# Tuning a nanobody against a Chitinophaga DUF1579 protein

The starting design is a 115-residue nanobody (VHH) set against the strands and loops of a DUF1579 domain-containing protein from Chitinophaga. All structures and effects described here come from computer prediction, and real binding may differ.

Target sequence: MENNIQRLKVFEGIWQTKGTGRQEPVITVEGTDTYKWFPGGHFMEHWVDVKMGKEHMQALEMISYDPEKKQFFLQYWNNTGSMSAMHGTVEGNSWTFFSETERGTFTFSADGRQITGTWEQSEDGGKTWKPWMDMVLTKTA

Starting nanobody: QVQLVESGGGLVQAGGSLRLSCAASGFNLSAFAMYWYRQAPGKEREWVAAIYVLSGDTEYADSVKGRFTISRDNAKNTVYLQMNSLKPEDTAVYYCYVSFFNRYWGQGTQVTVSA

The predicted pose of the binder on its target:
């Protein structure tokens, strides 16, 4: 039997993150993303600690797998008091994270030490998508 | 259900003022950066102003700097755009927008500035 939650192992570790917005006001992202298993191995913790523009953003994301939808489920809370959720799928070394209005496509390098991706937004219910931020994560530990 | 509803647009003569409002429902705007964009006929939507969540700082596009002021009233769950010294070039549909992970646009409010 395939253990779908274990596919998240590719994320495990500490990543240096750089992001650049494509539109005014141009927002840069710089900091760390940390992935580690929650005790028991059924969930992955994702800690975000980045400077986004002038603001220091900190967040926890908990990642689970929904076998009924055959999708990952990502729940997010941050230091402004906001919370949200996304779904995720994976094919090969490419991951797609999405909500009603956002979609991120992230691809691992062959050695698994770099992730490159693009966040996109939709204003028409997913008919068209406009990229708004490019991301690079580089594994440091 | 998340909604952003703009109001306060209208017809105004050059040199005049308008105050736009954007009422948010379904979320607390105090937890997000809030933005105004505008779109003139035949042009791309362009950024006008931002108010940031943690710092409270504001930023403006060069074309409106010194004339427009963004503010928020968290108790009313509303963001504002005070537009002074209006020019015909400011004629556009104005949209409010909520940032990152909760990307929602309002339906827009028309501002028309006559010479």
């Amino acid at each position: 039997m395939e253990n779908n939650i274990q596919r998240l192992k590719v994320f495990e570790g500490i990543w240096q993150t750089k992001g650049t917005g494509r539109q005014e006001p141009v927002i840069t992202v710089e900091g760390t993303d940390t992935y580690k298993w929650f005790p028991g191995g059924h969930f992955m913790e994702h800690w975000v600690d980045v400077k986004m523009g002038k603001e220091h953003m900190q967040a926890l994301e908990m990642i689970s797998y929904d076998p009924e939808k055959k999708q990952f489920f990502l729940q997010y809370w941050n230091n402004t008091g906001s919370m949200s959720a996304m779904h995720g799928t994976v094919e090969g070394n490419s991951w797609t994270f999405f909500s009603e209005t956002e979609r991120g496509t992230f691809t691992f390098s062959a050695d698994g030490r770099q992730i490159t991706g693009t966040w996109e937004q939709s204003e028409d219910g997913g008919k068209t998508w406009k990229p708004w931020m490019d991301m690079v994560l580089t594994k440091t530990a | 259900q998340v909604q952003l509803v703009e109001s306060g647009g209208g017809l105004v003569q050059a040199g005049g003022s308008l105050r736009l409002s954007c009422a948010a429902s379904g979320f607390n705007l105090s937890a997000f950066a809030m933005y105004w964009y505008r779109q003139a006929p035949g042009k791309e939507r362009e950024w006008v102003a931002a108010i940031y969540v943690l710092s409270g700082d504001t930023e403006y596009a060069d074309s409106v700097k010194g004339r427009f002021t963004i503010s928020r009233d968290n108790a009313k769950n509303t963001v504002y755009l005070q537009m002074n010294s209006l020019k015909p070039e400011d004629t556009a549909v104005y949209y409010c927008y909520v940032s990152f992970f909760n990307r929602y646009w309002g339906q827009g409010t028309q501002v028309t500035v006559s010479a």

Residues are numbered sequentially along each chain, not by an antibody convention. The binder's CDR1 lies against target P25, T80 and S82, and its CDR2 follows a strand at target E55. CDR3 spreads across target M52, Y76, T101, E102, Q121 and W132, while the framework reaches target E24, P25 and E123.

Every substitution is in the binder, and each trial is compared with the incumbent, the best design so far.

## Trial 1

Is binding worse or better with A to H at position 31 and F to L at position 100?

Far worse, by prediction. In CDR1, A31 touches target S82 and hydrogen-bonds to target T80 through its backbone; in CDR3, F100 rests on target M52. The variant has no reliable placement, so neither substitution can be singled out.

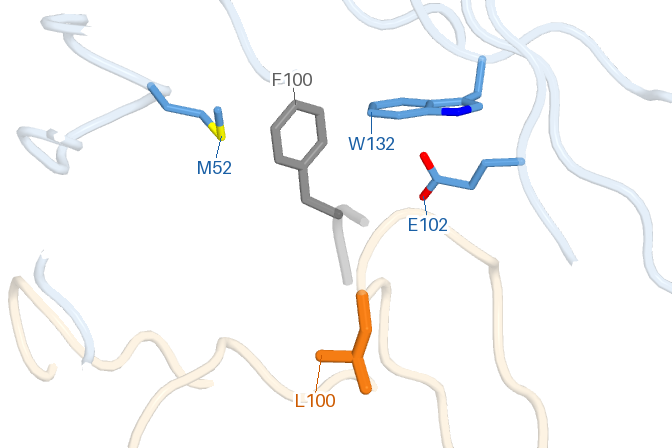
F to L at position 100, overlaid on the earlier pose near target M52, E102 and W132, with the old side chain gray, the new orange and target residues blue. Throughout, dashed lines are the polar contacts of just the one model drawn; the text goes by what most predictions agree on, which may be fewer bonds.

## Trial 2

What is the impact on binding strength of S to Q at position 55 and F to M at position 101?

Predicted strength decreases. S55 in CDR2 makes a backbone hydrogen bond to target E55, and F101 in CDR3 leans on target Y76. The variant's position is too uncertain to show what replaces these contacts.

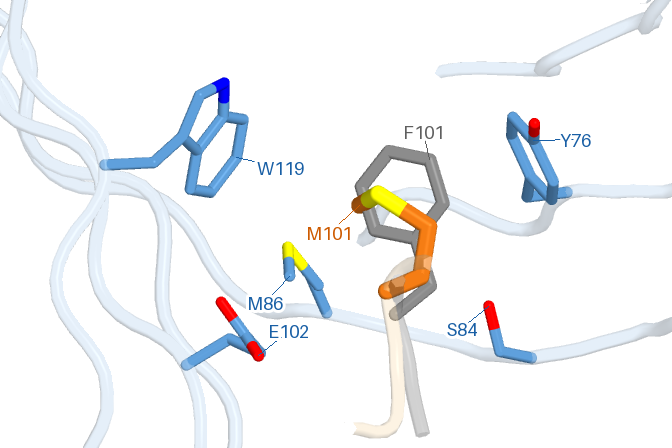
F to M at position 101, with target Y76, S84, M86, E102 and W119.

## Trial 3

Could you help me understand how Y to N at position 97 and Y to K at position 104 affect recognition?

Modelled recognition suffers greatly. Y97 lies against target Q121 and hydrogen-bonds to it, while Y104 covers target T101. Losing both CDR3 rings may remove too much contact surface, but no dependable pose emerges to check this.

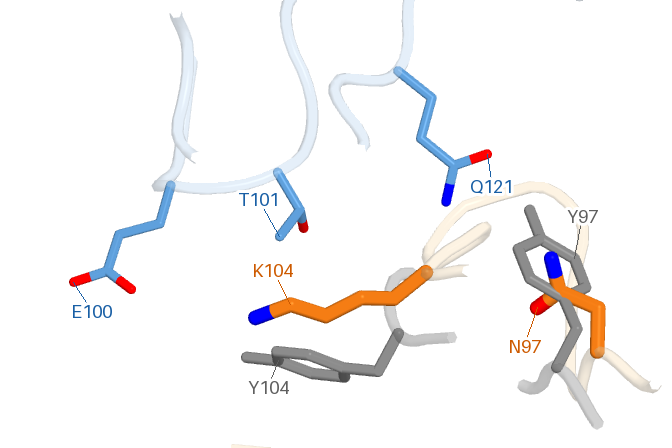
Y to N at position 97 and Y to K at position 104, with target E100, T101 and Q121.

## Trial 4

After F to W at position 101 and Y to L at position 104, does the nanobody bind more or less avidly?

Apparently neither; computed binding looks unchanged. W101 keeps the contact with target Y76 and adds a hydrogen bond to it. L104 leaves target T101 and only grazes target Q121. A gain may offset a loss, or both may be neutral. The starting design stays.

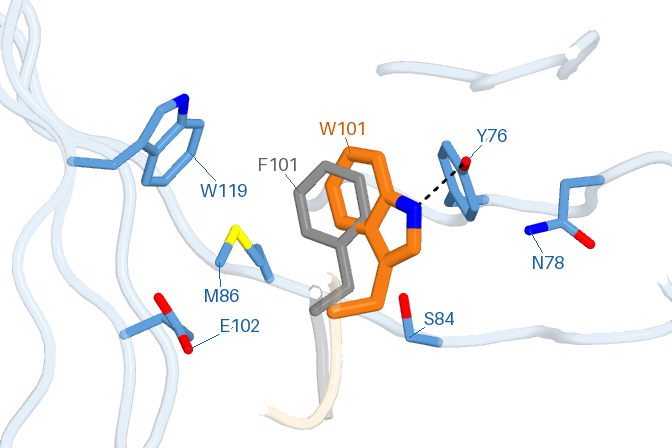
F to W at position 101, with target Y76, N78, S84, M86, E102 and W119.

## Trial 5

Is binding worse or better with R to H at position 103?

Far better, the model predicts. R103 in CDR3 lies among target E102, Q121 and W132, forming a salt bridge with E102. H103 keeps those neighbours, hydrogen-bonds to target E102 and W132, and adds contact and a backbone hydrogen bond with target T101. A compact ring that can donate and accept hydrogen bonds seems to fit better than a long cation. Elsewhere, binder F32 settles against target I27, M52 and E55. This variant becomes the incumbent.

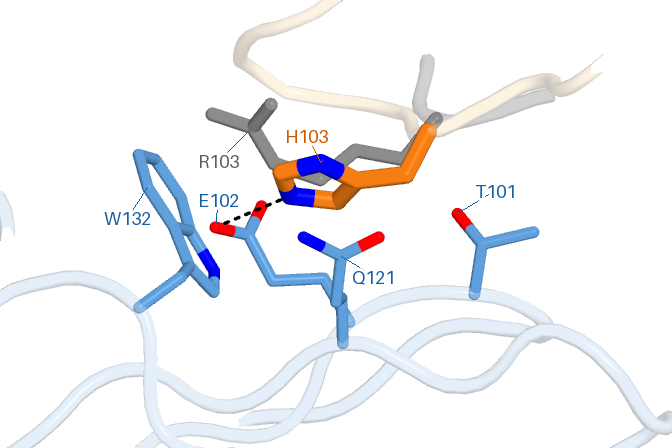
R to H at position 103, with target T101, E102, Q121 and W132.

## Trial 6

How does binding strength respond to A to S at position 31 and L to R at position 54?

Predicted strength falls sharply. Position 31 is marginal before and after. L54 in CDR2, however, nestles among target E55, M57, N79 and T80, with a backbone hydrogen bond to E55, whereas R54 merely brushes E55 and the binder shifts. Losing leucine's nonpolar fit is the likelier cause, though it is not isolated.

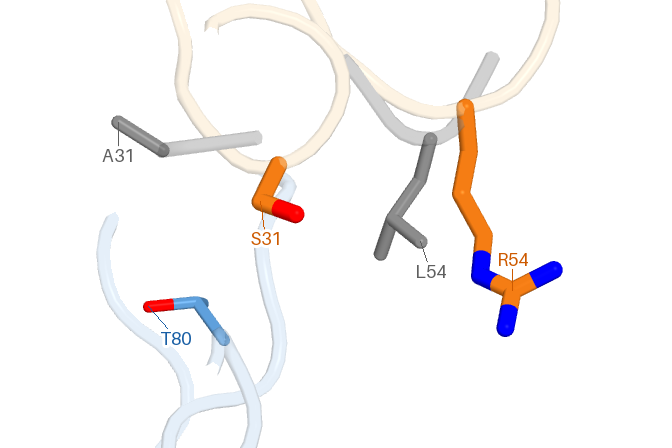
L to R at position 54 and A to S at position 31 near target T80, with the old binder overlaid on the new pose.

## Trial 7

I wonder, what do Y to R at position 35 and F to L at position 100 do to recognition?

Recognition is expected to suffer badly. R35 in CDR1 still meets target P25, but lacks tyrosine's flat ring, a common partner for proline. L100 keeps target M52 but loses target W132, which F100 reaches in the incumbent. Either change could be responsible.

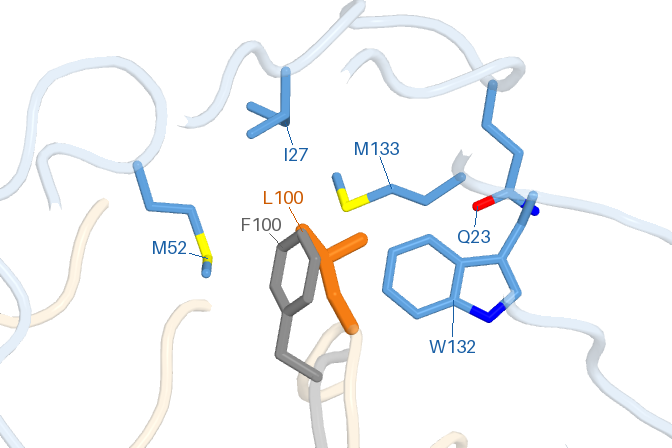
F to L at position 100, with target Q23, I27, M52, W132 and M133.

## Trial 8

After F to M at position 32, is binding more or less avid?

Neither, it seems; the prediction is about level. F32 in CDR1 contacts target I27, M52, E55 and M57, while M32 just skims target S82. Binder V53 regains a backbone hydrogen bond to target E55, but the contacts do not really explain why losing the ring costs so little. F32 is retained.

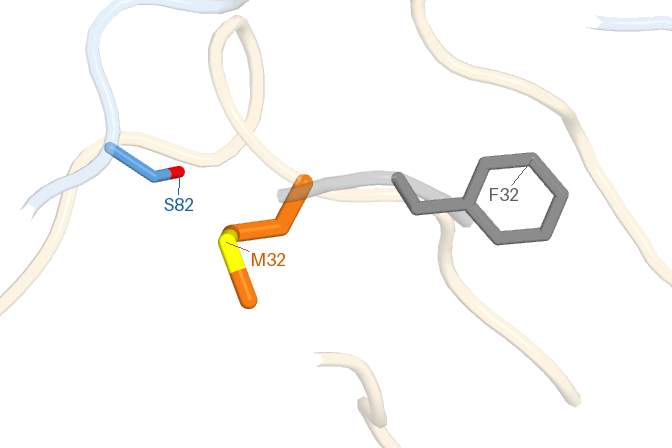
F to M at position 32 near target S82, with the old binder overlaid on the new pose.

## Trial 9

Is binding worse or better with E to L at position 59 and H to Y at position 103?

Much worse, as modelled. Position 59 in CDR2 hardly reaches target P25 with either residue. Y103 lies against target T101, Q121 and E123 but has none of histidine's hydrogen bonds, which plausibly accounts for part of the decline.

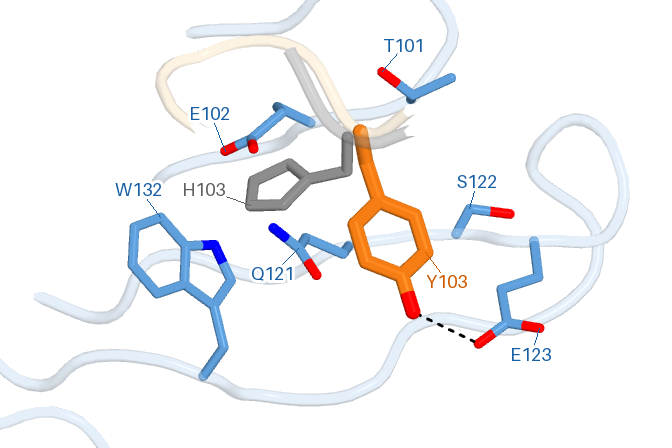
H to Y at position 103, with target T101, E102, Q121, S122, E123 and W132.

## Trial 10

What is the impact on binding strength of H to Y at position 103 alone?

Computed strength decreases. Y103 keeps the backbone hydrogen bond to target T101 and touches target Q121, but loses target E102 and W132. The larger ring apparently cannot reproduce histidine's geometry. The drop is smaller than in trial 9, suggesting that L59 also does harm there, for reasons its contacts do not reveal.

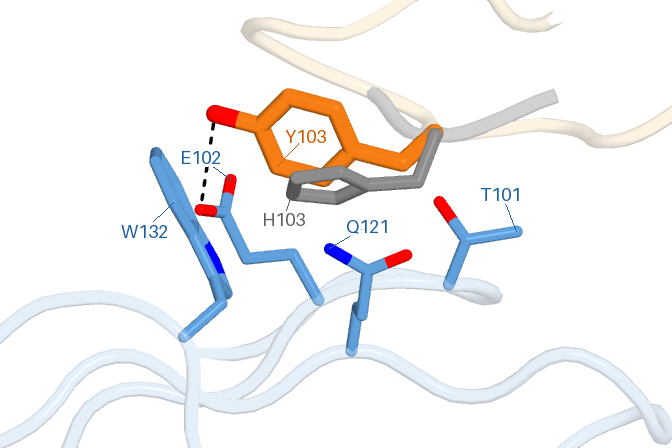
H to Y at position 103, with target T101, E102, Q121 and W132.

## Trial 11

Can you explain the effect of Y to T at position 35 on recognition?

Predicted recognition suffers severely. Y35 rests against target P25, whereas T35 makes no lasting contact with the target. Threonine is probably too short to span the gap.

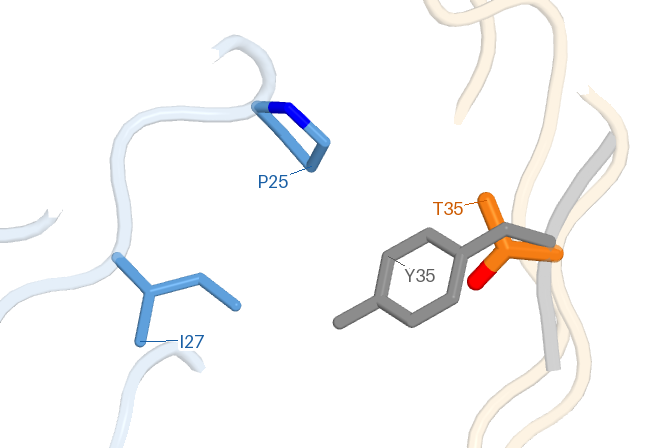
Y to T at position 35, with target P25 and I27.

## Trial 12

After S to R at position 55 and F to L at position 100, does the nanobody bind more or less avidly?

Less avidly, according to the model. In the incumbent, S55 hydrogen-bonds to target E55 through both backbone and side chain. R55 scarcely meets that glutamate, despite its opposite charge. L100 again keeps target M52 and loses target W132, so the two effects cannot be separated.

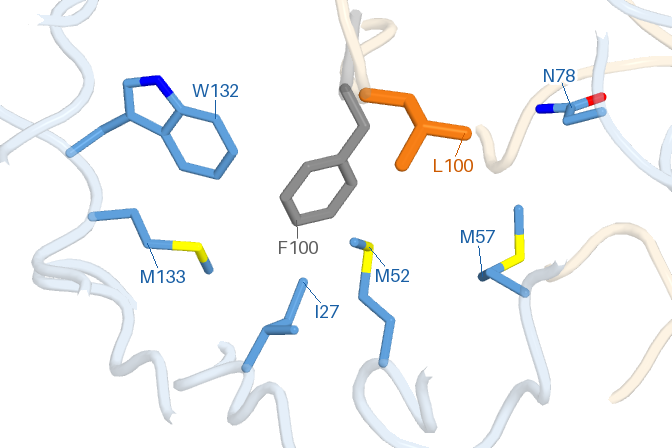
F to L at position 100, with target I27, M52, M57, N78, W132 and M133.

## Trial 13

Is binding worse or better with S to K at position 30 and F to R at position 101?

Better, by prediction. In CDR1, K30 keeps serine's backbone hydrogen bond to target T80 but drops the one to target S82. R101 preserves phenylalanine's contact with target Y76, touches target M86 and forms a salt bridge with target E61. A long chain with a positive tip seems suited to this aromatic and acidic patch, though K30 may contribute. Both substitutions join the incumbent.

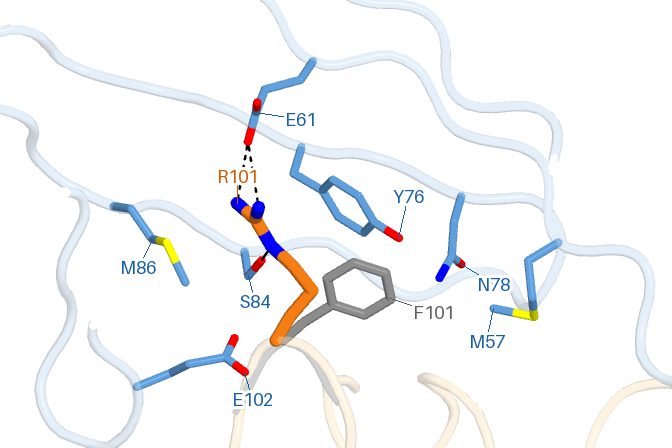
F to R at position 101, with target M57, E61, Y76, N78, S84, M86 and E102.

## Trial 14

What happens to binding strength with R to K at position 101?

Predicted strength is essentially unaffected. K101 still lies along target Y76, loses target M86, and switches its salt bridge from target E61 to target E102. With acids nearby, either cation apparently finds a partner. R101 stays.

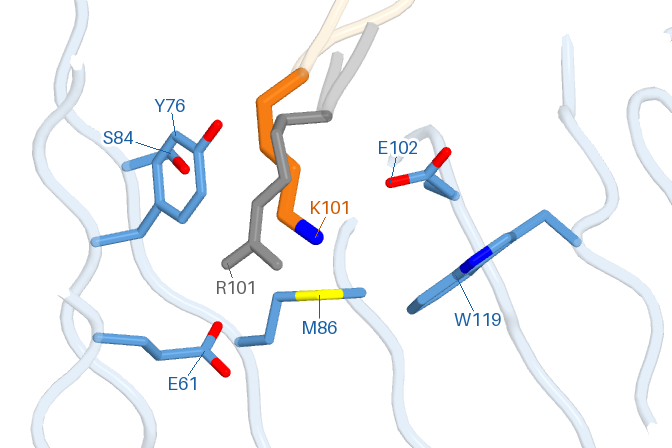
R to K at position 101, with target E61, Y76, S84, M86, E102 and W119.

## Trial 15

I wonder, how does Y to H at position 35 affect recognition?

Modelled recognition suffers. H35 still touches target P25, though binder F100 loses contact with target W132. Histidine's smaller, more polar ring may cover the proline less well. Its decline is milder than threonine's, consistent with ring surface mattering here.

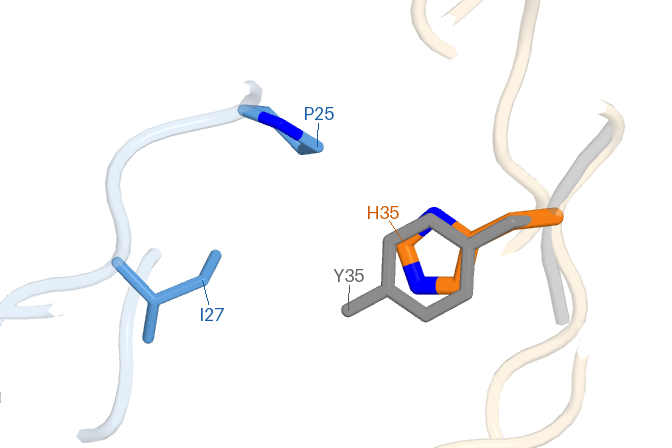
Y to H at position 35, with target P25 and I27.

## Trial 16

After F to D at position 100 and N to Y at position 102, is binding more or less avid?

More avid, the prediction suggests. D100 gives up target M52 and W132 for a hydrogen bond to target N78. N102 only skirts target S84 and T101, while the longer Y102 hydrogen-bonds to target S82. These polar target residues appear to welcome polar partners from CDR3, although neither substitution can take sole credit. Both are carried forward.

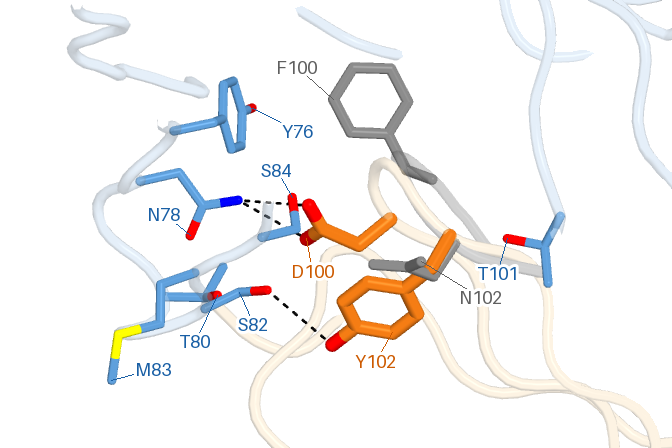
F to D at position 100 and N to Y at position 102, with target Y76, N78, T80, S82, M83, S84 and T101.

## Trial 17

Is binding worse or better with L to A at position 54?

Predicted binding is far worse. L54 fills the space among target E55, M57, N79 and T80; with alanine, the model cannot place the binder with any certainty. Together with trial 6, this suggests that leucine's nonpolar bulk anchors CDR2.

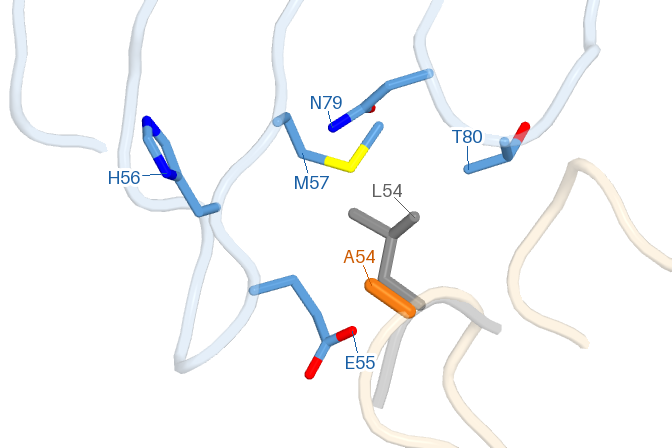
L to A at position 54, overlaid on the earlier pose near target E55, H56, M57, N79 and T80.

## Trial 18

What is the impact on binding strength of Y to E at position 104?

Expected strength drops steeply. Y104 covers target T101, which E104 hardly reaches, and binder K30 loses its hold on target G81 and S82. Leucine also loses T101 yet is tolerated alongside W101 in trial 4, so the charge, near acidic target residues, may be the greater problem.

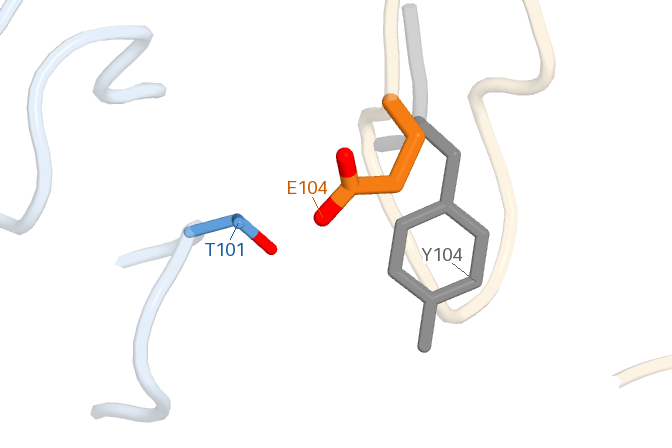
Y to E at position 104, with target T101.

## The best design

The best design comes from trial 16 and is predicted to bind far better than the start, with a confidently modelled interface. It carries S to K at position 30, F to D at position 100, F to R at position 101, N to Y at position 102 and R to H at position 103.

Final nanobody: QVQLVESGGGLVQAGGSLRLSCAASGFNLKAFAMYWYRQAPGKEREWVAAIYVLSGDTEYADSVKGRFTISRDNAKNTVYLQMNSLKPEDTAVYYCYVSDRYHYWGQGTQVTVSA

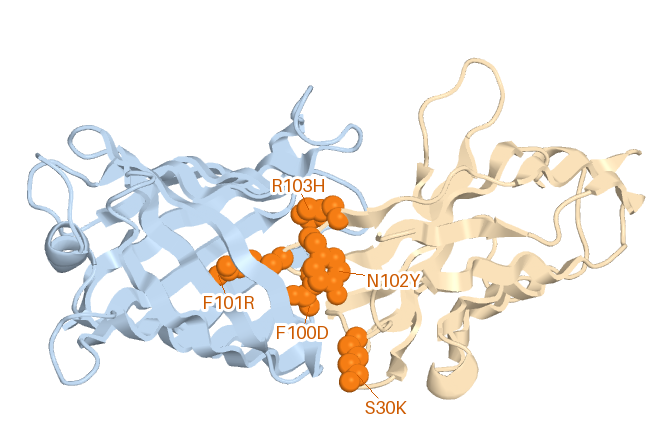
The final complex, with the target pale blue, the binder pale orange and side chains that differ from the start as orange spheres.

## What this target wants

The predictions most clearly favor three binder residues, each tested alone: H103, hydrogen-bonding to target E102 and W132; L54, supplying nonpolar bulk beside target M57 and T80; and Y35, laying a broad ring against target P25.

Around them, they favor a long cation at binder position 101, beside target Y76 and its neighbouring glutamates, and the polar pair D100 and Y102 facing target N78 and S82. That support comes from paired substitutions, as does the case for keeping a small S55 and an aromatic Y97. Binder position 104 does well with tyrosine, while position 32 accepts methionine as well as phenylalanine.

The predictions discourage shrinking binder positions 35 or 54, arginine or tyrosine at 103, and glutamate at 104. Variants with arginine at 35, 54 or 55, lysine at 104 or leucine at 100 also fare poorly, though always with a second substitution. Charge alone is a poor guide on this acidic surface: the modelled fit seems to depend on whether a side chain's size and shape bring it to its partner.